The binder covered a helical face of the target, a bacterial four-helix bundle protein. Leucines and alanines made up much of this surface, with arginines, glutamates and a histidine set among them. The binder was a nanobody, numbered here sequentially along its chain, as is the target. Every structure was computed and every verdict on binding came from a prediction of the interface, with nothing measured.

Target sequence: MRDKPHTKGVNLPFRFEGLEIWQRAREFSAKIHDMTTKFPRQELYALTDQINRASDAVALLIAEGSGLQTDALFSHRLGLAVGEVFEVVSGSFLAHDRKYITAEQQAEIYEWGDALARKINAFRKTLK

Starting nanobody: QVQLQESGGGSVQAGGSLRLSCVASGSIKIIFLMDWYRQAPGKQRELVAGILDRGRADYGDFVKGRFTISRDNAKNTVYLQMDSLKPEDTAVYYCAALEVLPGGIMETYWGHGTQVTVSS

A model of the two together, with the target as the first chain:
Amino acid sequence: MRDKPHTKGVNLPFRFEGLEIWQRAREFSAKIHDMTTKFPRQELYALTDQINRASDAVALLIAEGSGLQTDALFSHRLGLAVGEVFEVVSGSFLAHDRKYITAEQQAEIYEWGDALARKINAFRKTLK
Amino acid sequence: QVQLQESGGGSVQAGGSLRLSCVASGSIKIIFLMDWYRQAPGKQRELVAGILDRGRADYGDFVKGRFTISRDNAKNTVYLQMDSLKPEDTAVYYCAALEVLPGGIMETYWGHGTQVTVSS
Repeated sequence: MRDKPHTKGVNLPFRFEGLEIWQRAREFSAKIHDMTTKFPRQELYALTDQINRASDAVALLIAEGSGLQTDALFSHRLGLAVGEVFEVVSGSFLAHDRKYITAEQQAEIYEWGDALARKINAFRKTLK
Repeated sequence: QVQLQESGGGSVQAGGSLRLSCVASGSIKIIFLMDWYRQAPGKQRELVAGILDRGRADYGDFVKGRFTISRDNAKNTVYLQMDSLKPEDTAVYYCAALEVLPGGIMETYWGHGTQVTVSS
């Protein structure tokens, strides 16, 4: 585990490390994993697994996509990533319905997910 | 080490259908992302479709609607159902797999390709 991530742009080891959408996807995944630690064990291989894996996929798809040879391929991966954000947001409604999180917590995830999806889609529009 | 074997290619007349399969061997876990690419002579390789382990799929803009990607995770197999084929679909079709390894390492594997020929 690194003590300090790369935050400078001049000599970043990977291009995705400098992308705001990737940094936000990391933070999103971390927030979701923290939230699901409080879910009951009966969800471990159900809602917990599904939400955690969807949130991880956002960052993974951005990272992999940034290394592909064309903008069209990157854009395709970003489309998949947006879908995974929507799956996490949908799961937060289920978590709230089941009383695992508060309305305030669900609203926060909703707003983070909406903002992340908008930034990913805005970034996609810069790709040709 | 993951190895990919495509099958189902061949010759068909325009308007026809083909179903491609790609079996992944050498992995004991479900592959994170499986793709179909194609490459016609003199052209760049292009993405046809991709599907995540949990089933979310996306398609290249020009093939959406005519092709359907699906997977069977128990068999580590991905399929491409190609309907309403056109001569411009003539290409070698390649399977690709993205495996996520411990530590978040991602490895990409490629199949050898299968020829699809659509005559007018």

Each candidate was built on the reference, the best design up to that point, and compared with it. Substitutions always refer to the nanobody.

The first candidate combined F32Y and D35Q in CDR1. Phe32 had rested on the target's Ala57, Leu60 and Leu61, and Asp35 had formed a salt bridge with its Arg77. The interface was predicted to become much weaker. No reliable pose emerged; a hydroxyl on a nonpolar patch or the lost charge could have been responsible.

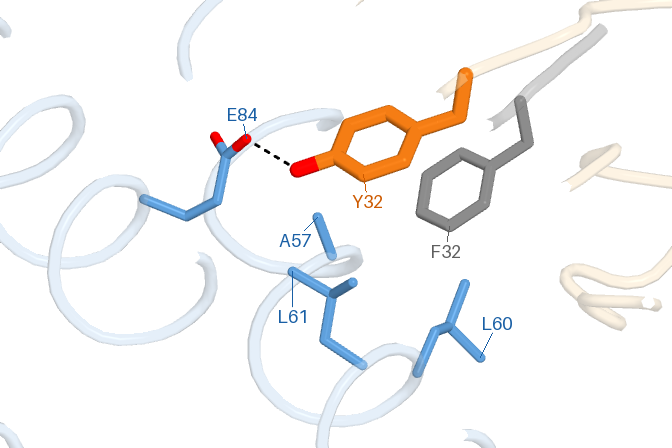
F32Y is shown near the target's Ala57, Leu60 and Leu61, with the old side chain gray, the new one orange and target residues blue. Dashes in these pictures mark polar contacts in a single prediction; only those that persist from model to model count as bonds in the text.

L33F and G50V changed a leucine lying against the target's Arg77 and a CDR2 glycine with no steady contact. The variant was expected to lose much affinity. It could not be placed with confidence, perhaps because the added bulk did not fit.

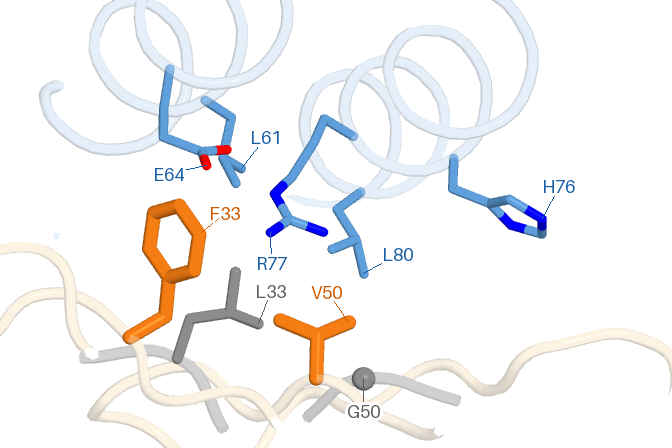
L33F and G50V are shown with the target's His76, Arg77 and Leu80.

R54P and Y59S came next. Arg54 had bridged to the target's Glu84 and Glu87 while lying against its Arg53 and Ala54; Tyr59 had only grazed its His76. The pair produced far weaker predicted binding. The pose was uncertain, but proline removes the charge and constrains the backbone, either plausibly costly.

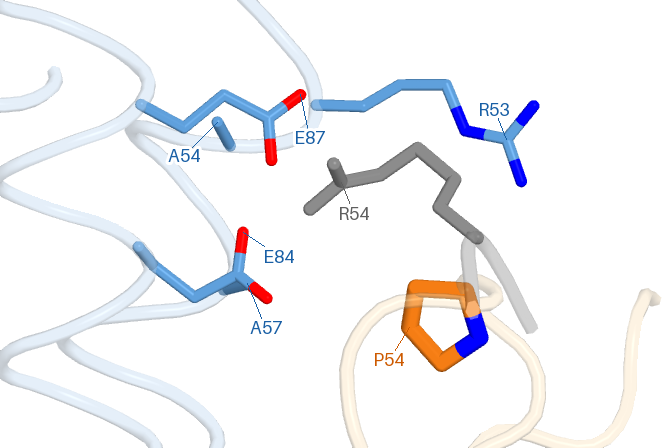
R54P is shown with the target's Arg53, Ala54, Glu84 and Glu87.

R54N altered the same arginine, alongside D58A, where the aspartate had touched the target's Leu80. The prediction was a loss of affinity. Asn54 hydrogen-bonded to the target's Glu84 and Glu87, while Ala58 met its Leu80 and His76, making a backbone hydrogen bond to the latter. A neutral amide was probably an inadequate replacement for a cation beside these glutamates.

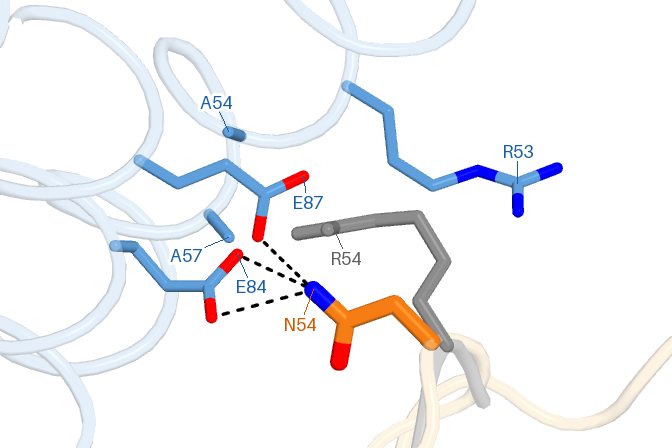
R54N is shown with the target's Arg53, Glu84 and Glu87.

F32I replaced the ring on the target's Ala57, Leu60 and Leu61, and D53N neutralized the partner of its Arg53. This form performed far worse than the reference in the model. With no dependable pose, reduced nonpolar coverage and a missing salt bridge both remained possible causes.

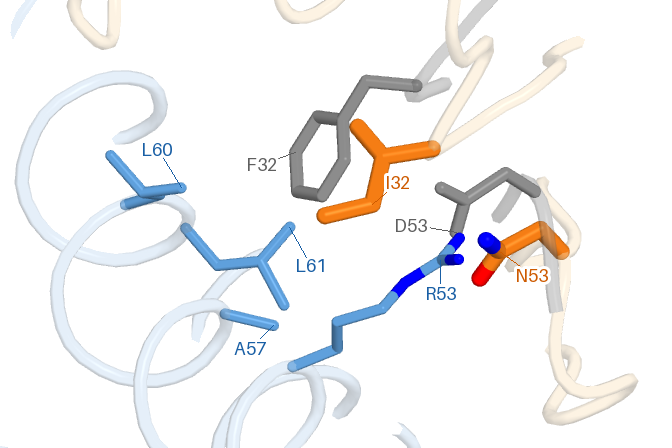
F32I and D53N are shown with the target's Arg53, Ala57, Leu60 and Leu61.

D35R reversed the charge facing the target's Arg77, and Y59H changed the tyrosine at the edge of its His76. The computed interface became much weaker. No convincing pose was found, and repulsion between the arginines seemed the likeliest explanation.

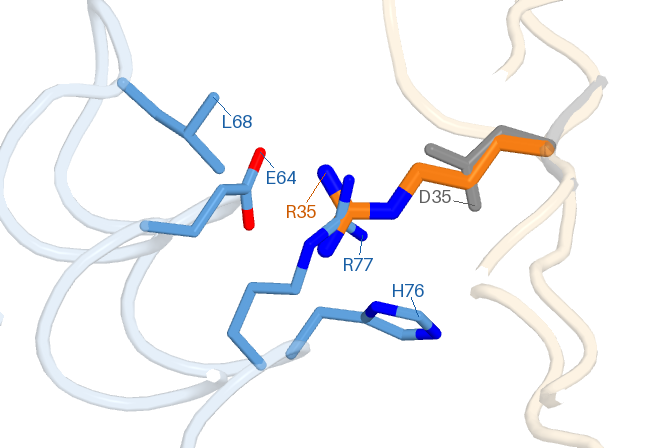
D35R, laid onto the earlier design's pose, is shown with the target's Glu64, His76 and Arg77.

L52M and R56L both lay in CDR2. Leu52 had contacted the target's Leu61 and Glu84. Arg56 had stretched across its Leu80, Gly83 and Glu84, hydrogen-bonding to the Gly83 backbone and pairing with Glu84 and Glu87. The variant was predicted to lose much affinity. Its placement was unresolved, though leucine could offer none of the arginine's polar interactions.

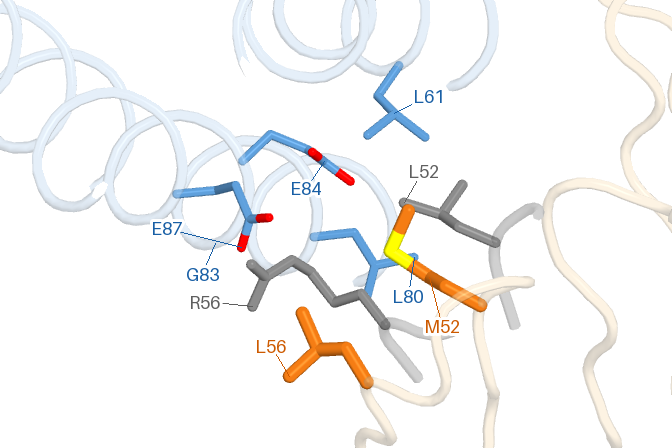
L52M and R56L are shown with the target's Leu61, Leu80, Glu84 and Glu87.

D53E lengthened the acid paired with the target's Arg53, and D58A again trimmed the aspartate on its Leu80. Together they produced tighter predicted binding, and this candidate became the reference. Glu53 kept the salt bridge, while Ala58 again added contact and a backbone hydrogen bond with the target's His76. Alanine may suit a leucine neighbor better than a carboxylate does, although neither substitution was tested alone.

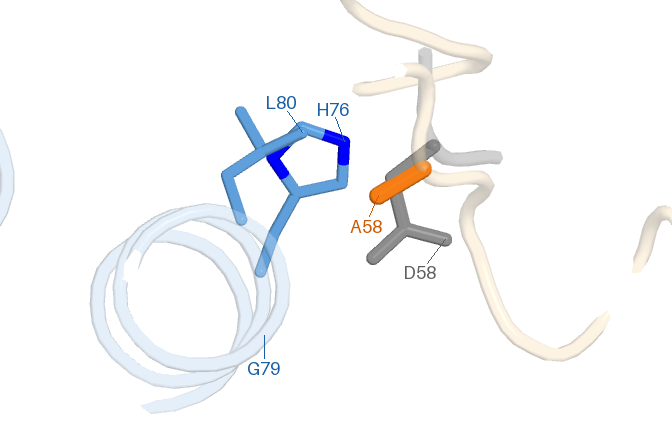
D58A is shown with the target's His76, Gly79 and Leu80.

G50P replaced a glycine now brushing the target's His76, and R56K exchanged the arginine spanning its Leu80, Gly83, Glu84 and Glu87. A large affinity loss was predicted. Lys56 kept the salt bridges and the Gly83 hydrogen bond but left the target's Leu80, which Pro50 now touched, and Ala58 lost its hold on His76. Preserving charge was apparently insufficient when the surrounding fit changed.

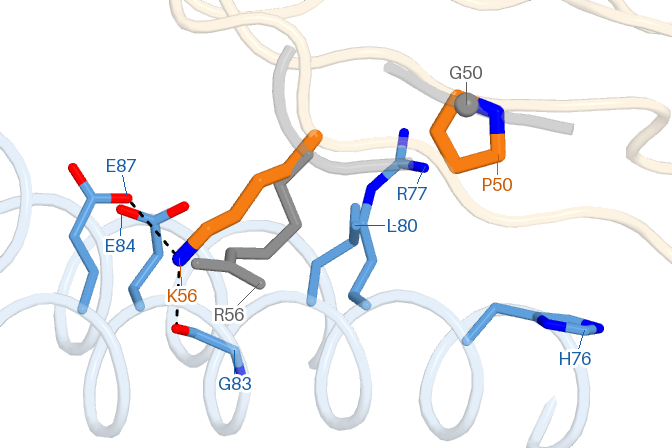
G50P and R56K are shown with the target's His76, Leu80, Glu84 and Glu87.

L33I and L98E changed the leucines against the target's Arg77 and Glu64, respectively, the latter in CDR3. The modelled form fared far worse than the reference. Ile33 retained its contact. Glu98 gained a salt bridge to the target's Arg77 but sat beside its Glu64, where repulsion may have outweighed the gain.

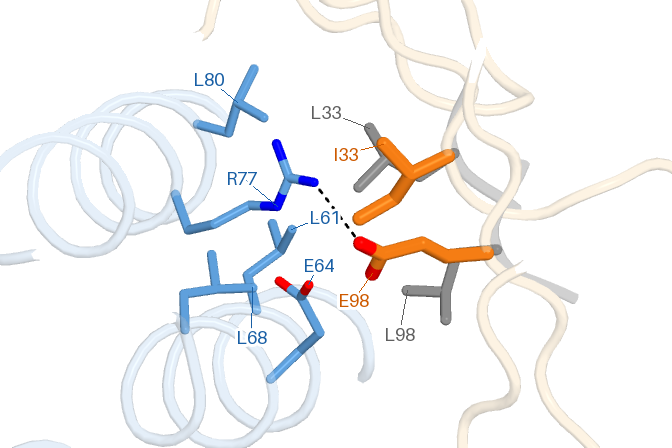
L33I and L98E are shown with the target's Glu64 and Arg77.

G50S and Y59H altered residues that each skimmed the target's His76. The interface was predicted to become stronger, and both substitutions passed into the new reference. Ser50 hydrogen-bonded to the target's Arg77, His59 remained marginal, and Arg54 gained contact with the target's Arg53. The small, neutral hydroxyl offered a plausible explanation, though its share was not isolated.

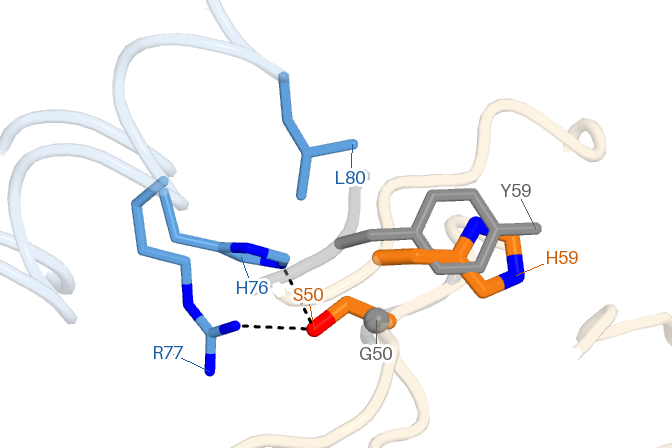
G50S and Y59H are shown with the target's His76, Arg77 and Leu80.

L52K replaced the leucine on the target's Leu61 and Glu84, and M106F the CDR3 methionine on its Glu64. The variant was expected to lose much affinity. No trustworthy pose resulted; a charge beside the target's leucine or a rigid ring beside its glutamate may have been unwelcome.

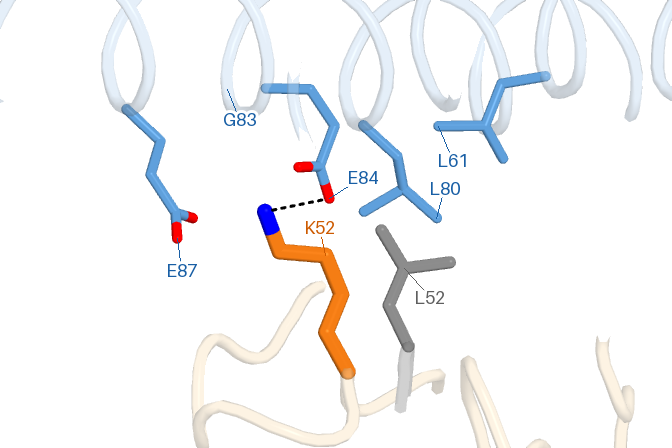
L52K is shown with the target's Leu61, Leu80 and Glu84.

D35E and S50D changed the residues holding the target's Arg77 by salt bridge and hydrogen bond, respectively. They produced far weaker computed binding. Both new acids paired with that arginine, Asp50 also hydrogen-bonded to the target's His76, and Met106 reached its Leu60. These contacts did not explain the loss, though the neighboring carboxylates may have repelled each other.

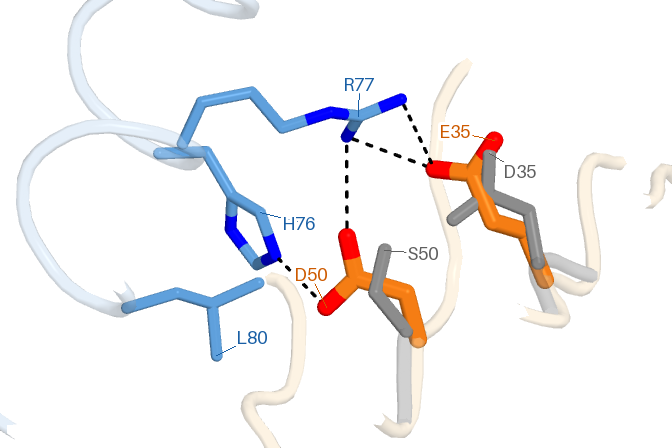
D35E and S50D are shown with the target's His76, Arg77 and Leu80.

L52R and R54Y replaced the leucine on the target's Leu61 and Glu84 and an arginine paired with its Glu84 and Glu87. The predicted loss of affinity was large. Arg52 kept the Leu61 contact and bridged to Glu84, Tyr54 hydrogen-bonded to the target's Arg53, and Arg56 slipped off its Leu80. Relocating the positive charge apparently did not reproduce the original arrangement.

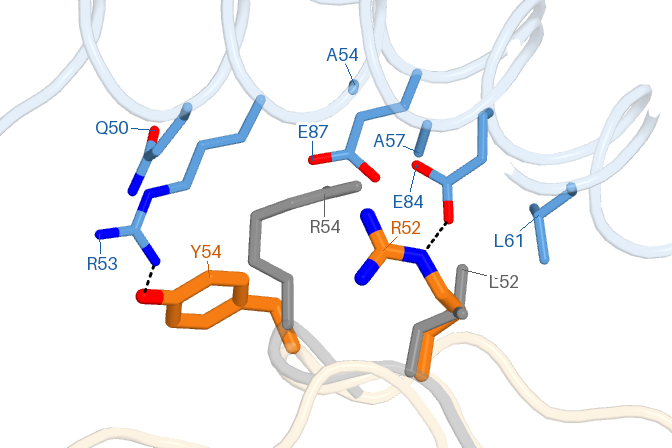
L52R and R54Y are shown with the target's Arg53, Leu61, Glu84 and Glu87.

E53D restored the shorter partner for the target's Arg53, while R56Y replaced the arginine reaching over its Leu80 and Gly83 to the glutamates. This form was predicted to perform far worse than the reference. Asp53 kept its salt bridge. Tyr56 still covered the target's Leu80 and Gly83 but lost the salt bridges and backbone hydrogen bond, probably the greater cost.

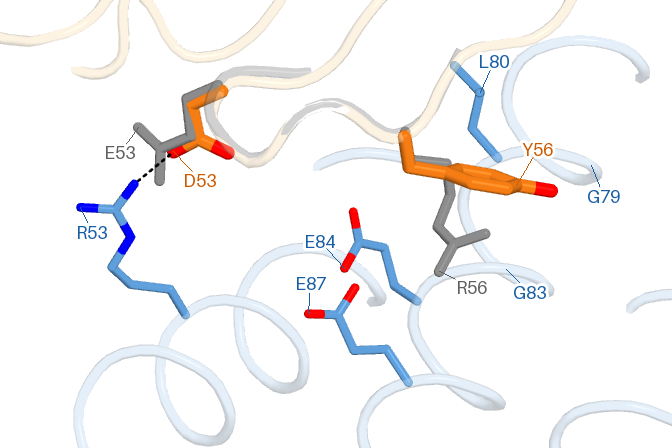
E53D and R56Y are shown with the target's Arg53, Leu80, Glu84 and Glu87.

A57T changed an alanine just reaching the target's Leu80, and L98R the leucine on its Glu64. The modelled interface became weaker. Thr57 stayed peripheral, while Arg98 paired with the target's Glu64 but approached its Arg77. As with Glu98, a charge between opposite charges seemed to buy attraction at the price of repulsion.

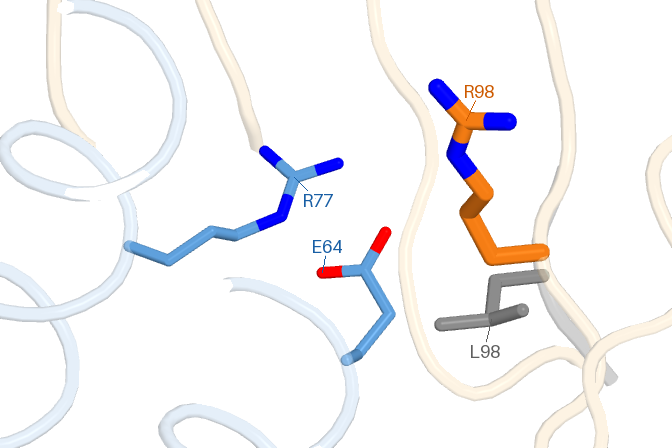
L98R is shown with the target's Glu64 and Arg77.

R54G removed the side chain linking the target's Arg53, Ala54, Glu84 and Glu87, and I105F changed a CDR3 residue with no steady contact. The variant was predicted to lose affinity. Neither new residue engaged the target consistently, so the missing arginine was the likelier cause, despite Met106 reaching the target's Leu60.

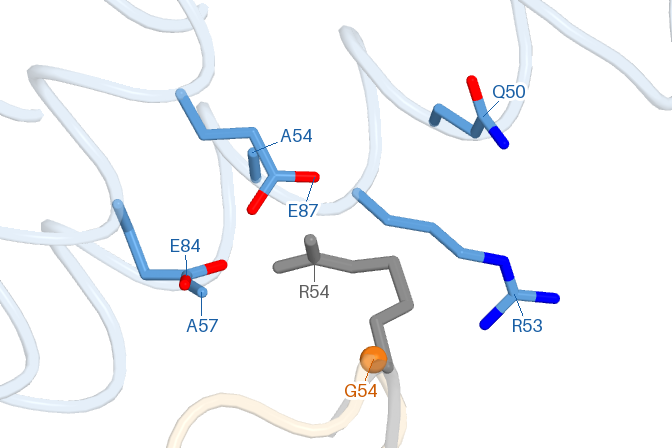
R54G is shown with the target's Arg53, Ala54, Glu84 and Glu87.

R54I and R56H together replaced the arginines paired with the target's Glu84 and Glu87. They produced far weaker predicted binding. Ile54 scarcely reached those glutamates, and His56 hydrogen-bonded to them but abandoned the target's Leu80 and Gly83. Shorter, largely uncharged side chains seemed a poor match for this acidic patch.

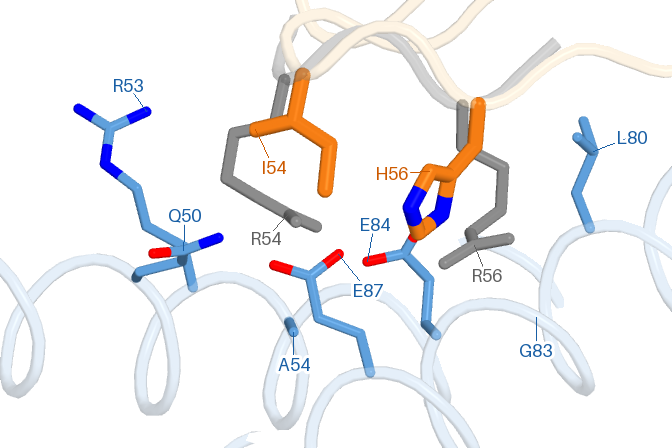
R54I and R56H are shown with the target's Leu80, Gly83, Glu84 and Glu87.

The best design overall therefore carried G50S, D53E, D58A and Y59H, all in CDR2. It was predicted to bind better than the starting nanobody, with a confidently modelled interface.

Final nanobody: QVQLQESGGGSVQAGGSLRLSCVASGSIKIIFLMDWYRQAPGKQRELVASILERGRAAHGDFVKGRFTISRDNAKNTVYLQMDSLKPEDTAVYYCAALEVLPGGIMETYWGHGTQVTVSS

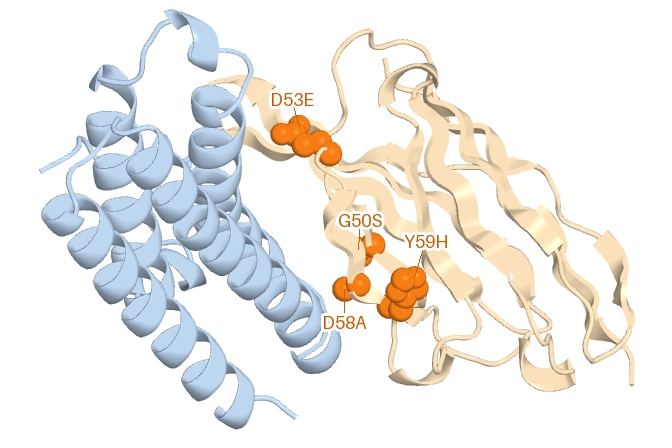
The final complex is shown with the target pale blue, the binder pale orange and the side chains that differ from the start as orange spheres.

The predictions favored a binder that matched this face's charges while covering its leucines, with the caveat that substitutions were always tested in pairs. The target's Glu84 and Glu87 were best served by arginines at binder positions 54 and 56, whose long side chains also lay along the helical surface. Its Arg53 called for an acid at position 53, and its Arg77 for Asp35 with a small, neutral Ser50 nearby and Leu33 alongside.

Elsewhere the models preferred nonpolar side chains: Phe32 over the target's Ala57, Leu60 and Leu61, Leu52 on its Leu61, Ala58 against its His76 and Leu80, and Leu98 and Met106 beside its Glu64. Framework Tyr37 and Leu47 covered the target's Leu73, and Val100 met its Leu60. The predictions argued against replacing either arginine, putting a charge at position 52 or 98, or crowding another acid around the target's Arg77, even where the change created a new salt bridge.